Scientist: The target is the chemotaxis protein CheX from Planctomycetota: MCPNPLPTLSTVEKMMHCLLGDQVAAKTSAPGPDLTKPHVVASYVNDANEVQRILVCDLGLANSMGAAMSMIPASVANDATKAGIVAQNIESNLGEVLNICVNLFTEDSTDRLTYSNLKICSPKDPAPAVKQSVKFALDIPRYTGGSLLAGSV

The starting nanobody, numbered sequentially, is: EVQLVESGGGLVQAGDSLRLSCTASGRTSGILQMAWFRQAPGKEREFVSVIRWLSGRADYADSVRGRFSISADSAKNTVYLQMNSLKPEDTAVYYCAVFRRGLRLGDITVENVDHWGQGTQVTVSS

Here is the predicted structure of the unmutated complex.
Amino acid sequence: MCPNPLPTLSTVEKMMHCLLGDQVAAKTSAPGPDLTKPHVVASYVNDANEVQRILVCDLGLANSMGAAMSMIPASVANDATKAGIVAQNIESNLGEVLNICVNLFTEDSTDRLTYSNLKICSPKDPAPAVKQSVKFALDIPRYTGGSLLAGSV
Amino acid sequence: EVQLVESGGGLVQAGDSLRLSCTASGRTSGILQMAWFRQAPGKEREFVSVIRWLSGRADYADSVRGRFSISADSAKNTVYLQMNSLKPEDTAVYYCAVFRRGLRLGDITVENVDHWGQGTQVTVSS
């Protein structure tokens, strides 16, 4: 049995309902986040501080999730995405979302993982060395949404 | 702020059943686990049961395992505790608790609760 299985579509959608509202929709997506554009990588570590799981969000999704958490206007999120950044007034919210998202990997597992950090990555950064992954597109009403990858490393 | 309202408590005879409910309202986004704790007169508040929103998986204190059953209706932000085969030792104020973090069972403790309900009295006479 895998200690921390990758999330199913149902698990991702239910998590987003708990965080962002019951009208958020998820679907499987053949192309994950476009790593040729700015994106966010969240890392989840075991007790030995070794990365075991990651989430990758395109920047639109990252700004959308953080904005939706506290109803920040979509224009603020969209402007930040166009500027290639996570907006300052969104960043704390995004960290909270990604911290809670450790439960995409652990709710049905005996092994503990802890959210370690997020990193805003550019195309110049090395691509994550992902072993297995699942990919989703998220539709967040009133926001742009975007693509999510959940991976083992 | 989240508000938790417990109901269903009362006075019953040993061997009877009761069903408690707890409904969350207000700031309910990000609730990942809901639990029941209880406090008998002169004792510390203790864990009874927890349910995880994502999986529906439940866990129980050894003293209630096999007699109590926790369930949830996530559409109503409500958790239920079905208490069967009640004993005088189950007499306590029962508190609903929420966690905004996905905690392992060992971390489902009084100190880690994010918000408490006001409690509902359950009294089991012999």

All structures and binding outcomes here are computational predictions, not measured results.

How does the binder with S55Y and R104Q compare with the starting template?

Colleague: It probably underperforms. These substitutions add an aromatic ring to CDR2 and remove a charge from CDR3. Neither template nor mutant docks convincingly, so contacts can't explain the difference.

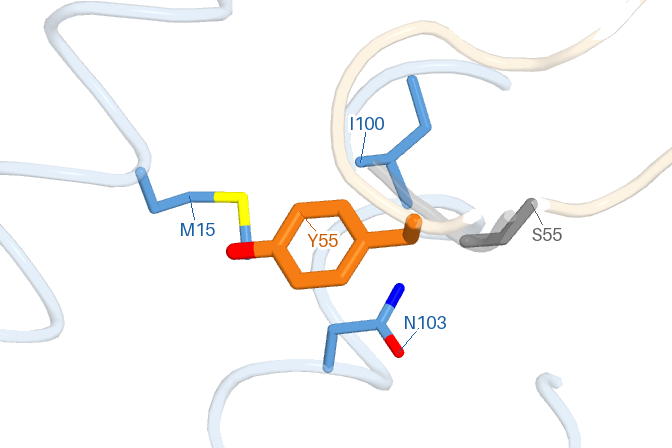
S55Y near target Met15, Ile100 and Asn103, with the old binder laid onto the new pose, the old side chain gray, the new one orange and target residues blue. Only one of the repeated predictions is pictured each time, with dashes for its possible hydrogen bonds; some don't hold up in repeat predictions, and the text doesn't count them.

Scientist: Do L54V and R100K increase binding, decrease it or leave it unchanged?

Colleague: The prediction is a decrease. Both are conservative, shortening a hydrophobic CDR2 side chain and keeping a CDR3 charge, but the binder's placement stays uncertain.

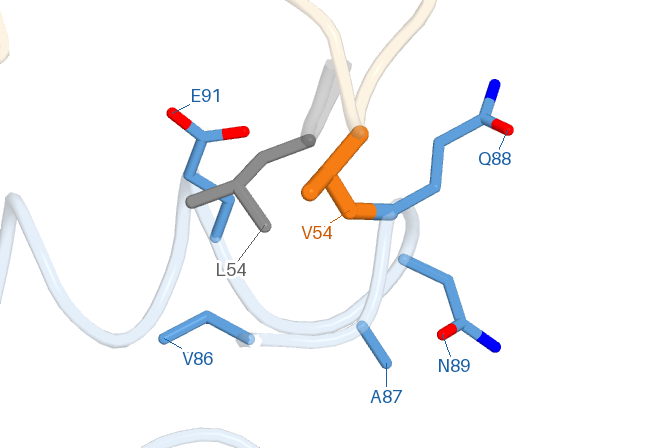
L54V near target Gln88, Asn89 and Glu91, with the old binder superimposed.

Scientist: In the model, do W53K and L54H tighten or loosen the complex?

Colleague: They loosen the modelled complex. CDR2 trades hydrophobic side chains for polar ones, with no reliable pose to show why that matters.

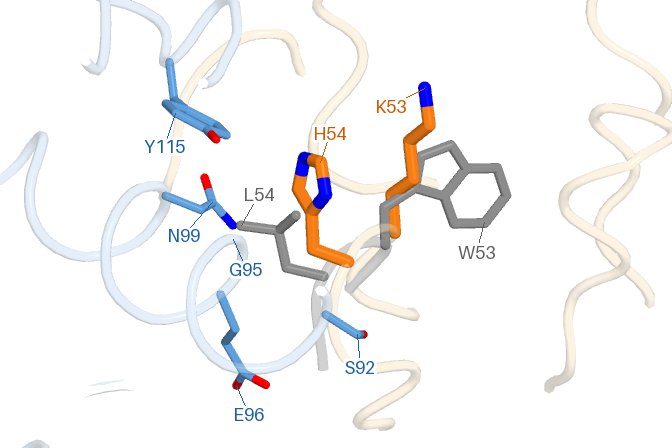
W53K and L54H near target Glu96, Asn99 and Tyr115, with the old binder superimposed.

Scientist: How do L32Y and R104L fare?

Colleague: Probably worse than the template. CDR1 gains a bulkier ring and CDR3 swaps a charge for a hydrophobic group, and the docking remains unresolved.

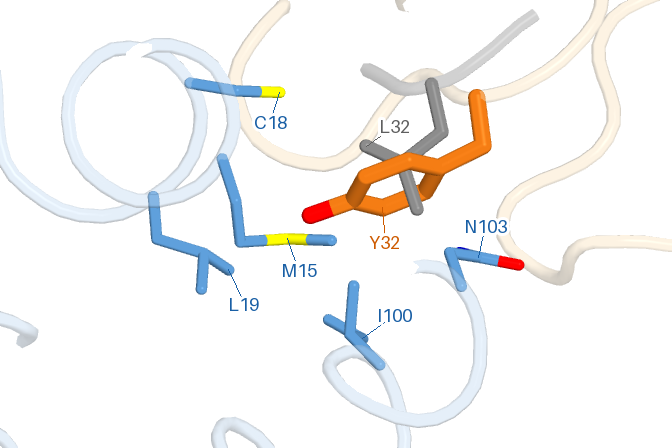
L32Y near target Met15, Cys18 and Ile100.

Scientist: How would you classify R52G with D107F?

Colleague: Predicted binding decreases. CDR2 loses a positive side chain and CDR3 a negative one, but there are no trustworthy contacts to interpret.

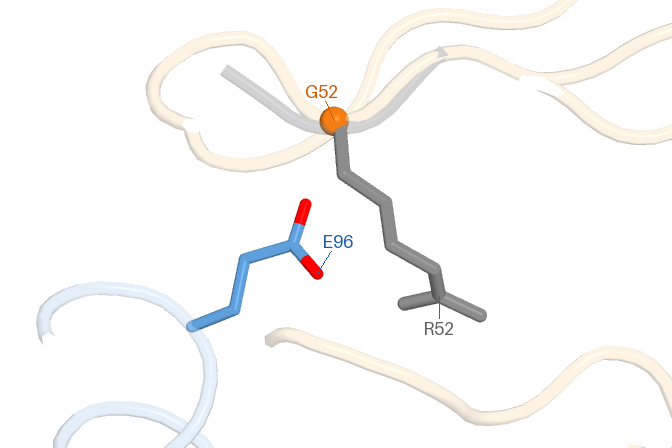
R52G near target Glu96, with the old binder superimposed.

Scientist: Tighter or looser with L32M and S55Y?

Colleague: Looser, in the model. Methionine keeps binder position 32 hydrophobic while tyrosine enlarges position 55, and no definite binding mode emerges.

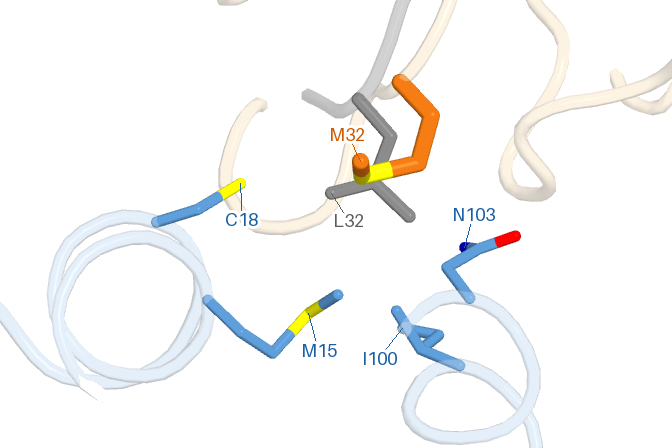
L32M near target Met15, Cys18 and Ile100.

Scientist: How do L32E and L54F compare with the template?

Colleague: They probably fall short. One leucine becomes charged and the other aromatic, again without a dependable pose. The starting sequence remains the template.

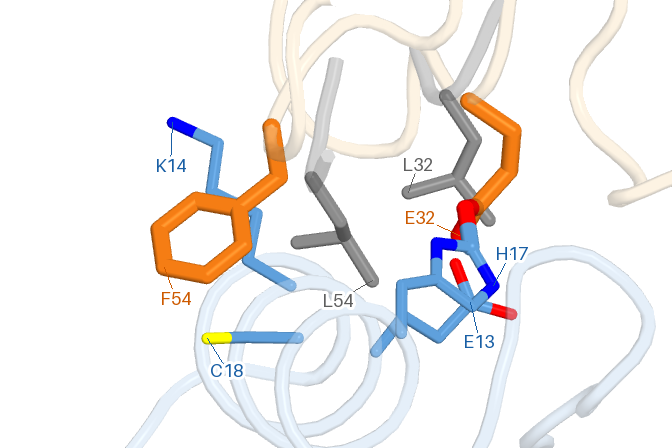
L32E and L54F near target Lys14, His17 and Cys18, with the old binder superimposed.

Scientist: What is the effect of S29F with A58L?

Colleague: Predicted binding increases, and this mutant becomes the template. The binder now settles into a defined position, with Phe29 in CDR1 resting against target Leu19, Met69, Glu96 and Ile100. That largely hydrophobic helical patch plausibly suits a ring better than a small, polar serine. Leu58 in CDR2 makes no lasting target contact, though an indirect contribution is possible.

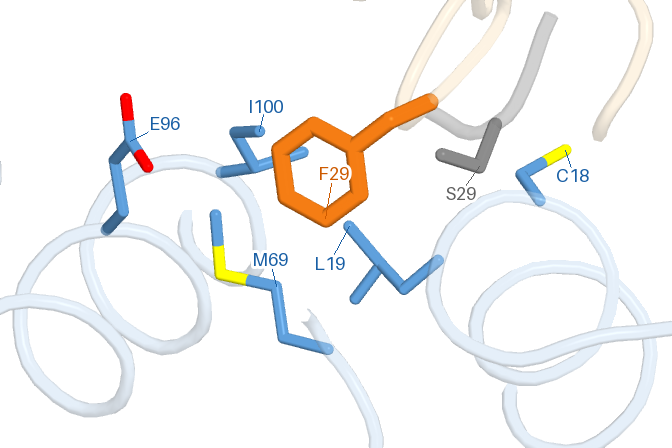
S29F with target Leu19, Met69, Glu96 and Ile100.

Scientist: Do I31W and R52N tighten or loosen that complex?

Colleague: They loosen the modelled complex greatly, and the pose becomes uncertain. In the template, binder Ile31 only grazes target Cys18, while Arg52 lies against target Glu107 and forms a salt bridge with Asp108. Neutral, shorter asparagine cannot replace that charge pairing with the acidic loop, and tryptophan may crowd CDR1. Either could be responsible.

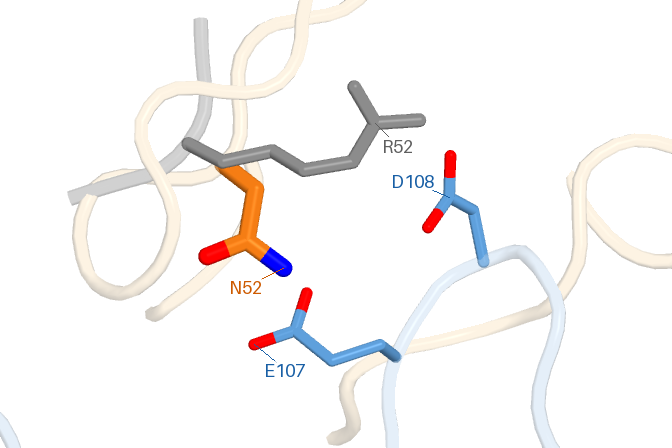
R52N with target Glu107 and Asp108.

Scientist: How does a mutant with G30I and R104K compare?

Colleague: It probably underperforms, and it no longer docks clearly. Binder Gly30 makes a backbone-to-backbone hydrogen bond with target Cys18, a close approach that a branched side chain might obstruct. Binder Arg104 hydrogen-bonds to the backbone of target Thr110 but sits near the like charge of target Arg112. Lysine keeps that charge and may lose the bond.

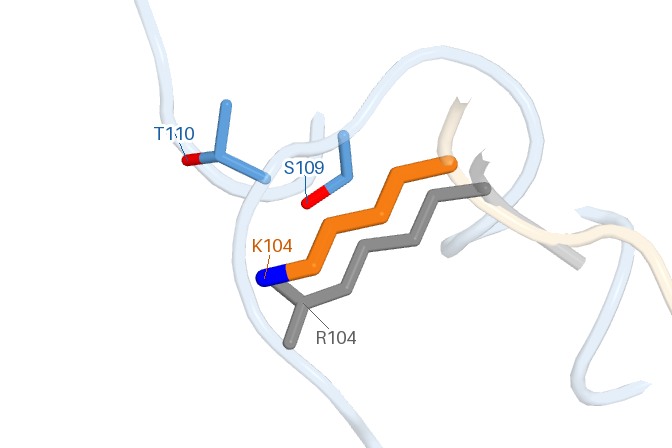
R104K with target Ser109 and Thr110.

Scientist: Does binding rise or fall with L54Y and R101S?

Colleague: It is predicted to fall sharply, leaving no reliable pose. Binder Leu54 nestles against target Lys14, Met15, Asn103 and Glu107, where a longer, rigid tyrosine may not fit. Binder Arg101 only brushes target Asn103, so serine gives up little direct contact.

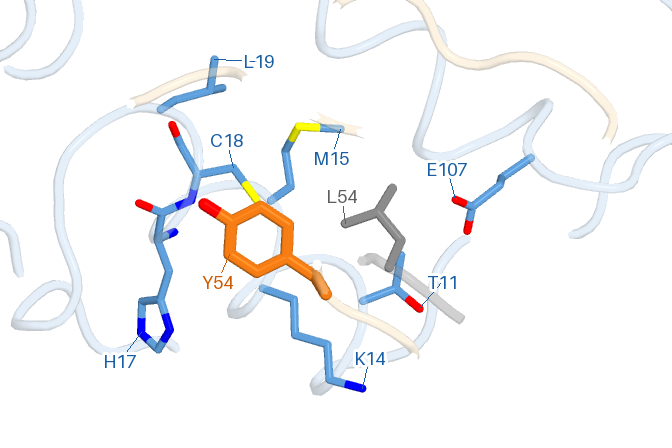
L54Y laid onto the template's pose, near target Lys14, Met15 and Glu107.

Scientist: And is the complex tighter or looser with L54Y and R101Q?

Colleague: Much looser in the model, with the docking again uncertain. A longer polar side chain at binder position 101 gives no rescue. I suspect the tyrosine, although both mutants also lose the charge of Arg101.

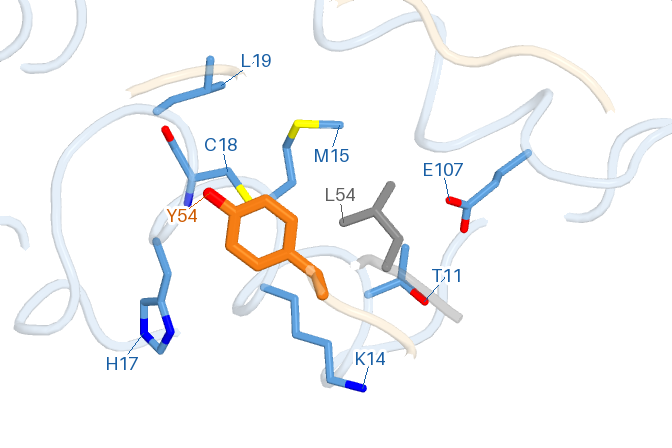
L54Y from the R101Q mutant laid onto the template's pose, near target Lys14, Met15 and Glu107.

Scientist: How do F29S and G30Q measure up?

Colleague: Probably far below the template, with no settled pose. Serine removes the ring lying on target Leu19, Met69 and Ile100, and glutamine may disturb the backbone bond to Cys18. Binder Leu58 is still present, so it evidently can't hold the pose against both changes.

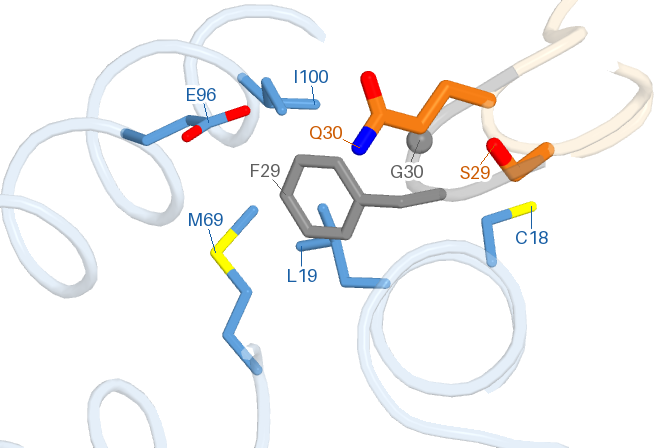
F29S and G30Q with target Cys18, Leu19, Met69 and Ile100.

Scientist: How would you classify L54S with S55R?

Colleague: As a large predicted decrease, and the binder's position becomes unclear. Serine at 54 gives up leucine's hydrophobic bulk against target Lys14 and Met15. The template's Ser55 hydrogen-bonds to target Glu107 through its backbone, and also to Asp108. Arginine might seem suited to those acids, but it may be too long, or unable to offset the lost leucine.

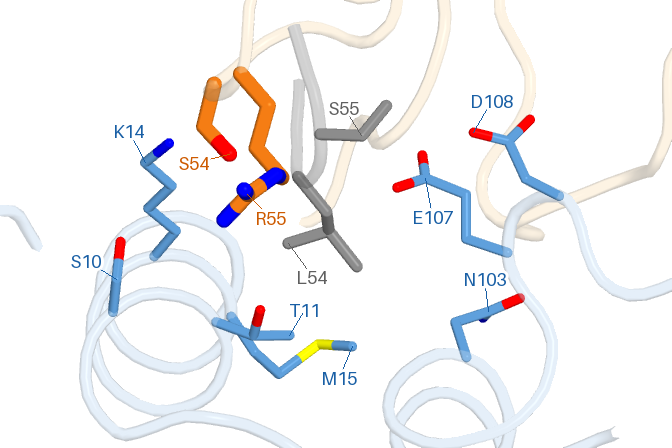
L54S and S55R laid onto the template's pose, near target Lys14, Met15, Glu107 and Asp108.

Scientist: Do W53R and V110P tighten or loosen the complex?

Colleague: They tighten the modelled complex, and this is the new template. Binder Trp53 only skims target Lys14, Cys18 and Glu107, whereas Arg53 packs against Cys18, perhaps because its flexible chain fits more easily. Binder position 110 has no persistent target contact before or after. Proline might stiffen CDR3, so the credit can't be assigned.

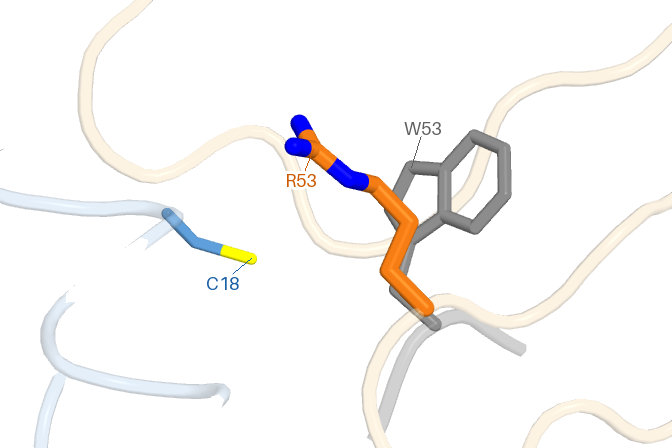
W53R with target Cys18.

Scientist: How does R27P with L54M compare?

Colleague: It probably does far worse. Binder Arg27 in CDR1 forms a salt bridge with target Glu96, and proline loses steady contact altogether. Met54 keeps leucine's packing on target Lys14 and Met15, exchanges Asn103 for Thr11 and adds a backbone hydrogen bond to Lys14. The lost bridge looks the likelier cause, though proline could also bend the loop and methionine isn't cleared.

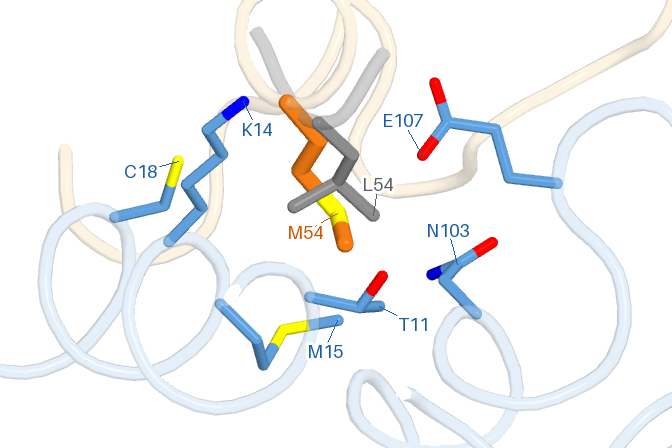
L54M with target Thr11, Lys14, Met15 and Asn103.

Scientist: What do Q33M and G102T do to binding?

Colleague: They increase it greatly in the prediction, and both carry forward. Binder Gly102 in CDR3 offers only a backbone hydrogen bond to target Asn103. Threonine keeps it, adds a side-chain hydrogen bond to the same residue and packs against Glu107. Its hydroxyl and methyl seem well matched to that spot. Neither Gln33 nor Met33 in CDR1 steadily touches the target, but methionine could help by supporting the loops.

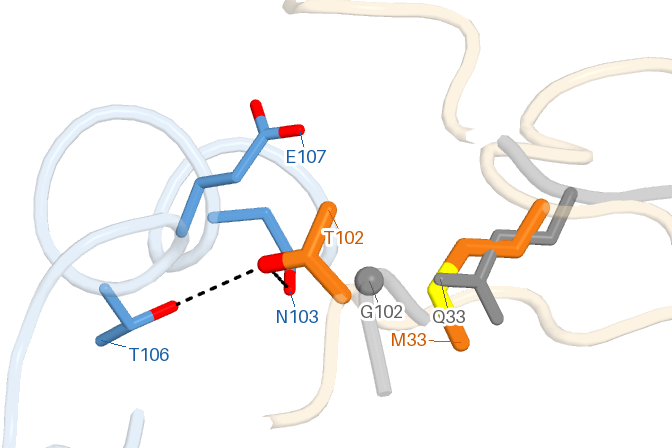
G102T and Q33M with target Asn103, Thr106 and Glu107.

Scientist: Tighter or looser with F29Y and L54Y?

Colleague: Far looser in the model, which can no longer place the binder reliably. Tyrosine at 29 brings a hydroxyl to the mostly hydrophobic patch around target Leu19, Met69 and Ile100. At 54 it replaces a leucine fitted against target Thr11, Lys14, Met15 and Asn103. Every L54Y mutant fares much worse, which suggests crowding there and leaves the effect of F29Y uncertain.

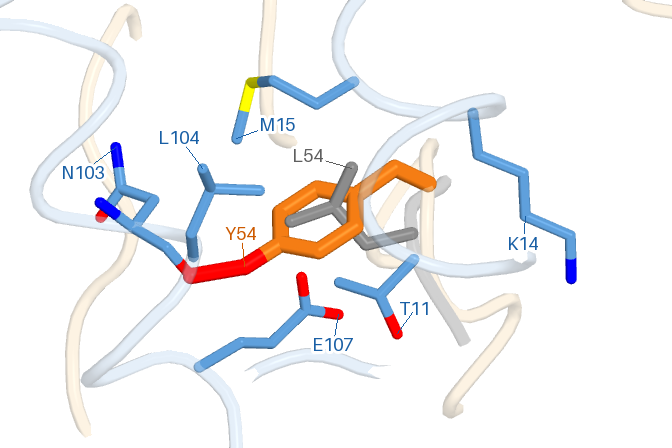
L54Y with target Thr11, Lys14, Met15 and Asn103.

Scientist: Which design is best overall?

Colleague: The one carrying S29F, Q33M, W53R, A58L, G102T and V110P. It is predicted to bind far better than the start, with a well-defined interface. Its sequence is: EVQLVESGGGLVQAGDSLRLSCTASGRTFGILMMAWFRQAPGKEREFVSVIRRLSGRLDYADSVRGRFSISADSAKNTVYLQMNSLKPEDTAVYYCAVFRRTLRLGDITPENVDHWGQGTQVTVSS

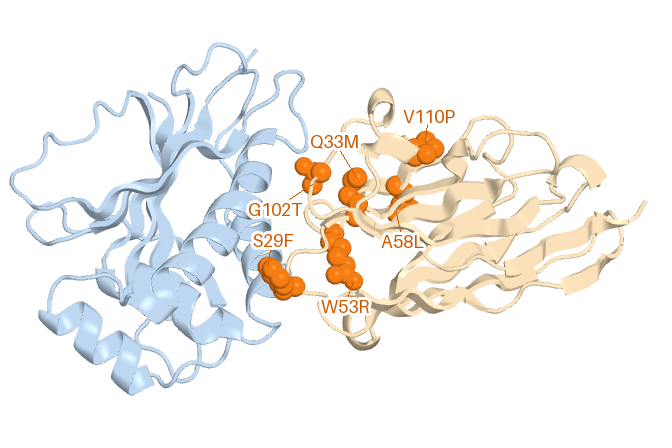
The final complex, with the target pale blue, the binder pale orange and side chains that differ from the start as orange spheres.

Scientist: So what does this target want from a binder?

Colleague: The predictions favor hydrophobic side chains on its helices, with polar contacts around them. Binder Phe29 covers target Leu19, Met69 and Ile100, Leu32 lies on Met15, Cys18, Ile100 and Asn103, and Leu54 fits against Thr11, Lys14, Met15 and Asn103. Binder Gly30 bonds to the backbone of target Cys18, while Arg53 packs against that residue.

They also favor positive charges facing the target's acids, with binder Arg27 at Glu96 and Arg57 at Asp108. Small hydroxyl-bearing residues supply hydrogen bonds, from binder Ser55 to target Glu107 and from Thr102 to Asn103.

The changes to avoid in the binder appear to be replacing Leu54, especially with tyrosine, losing Phe29, enlarging Gly30 or Ser55, and removing arginines that pair with target acids. Since the substitutions all come in pairs, each of those individual preferences is an inference.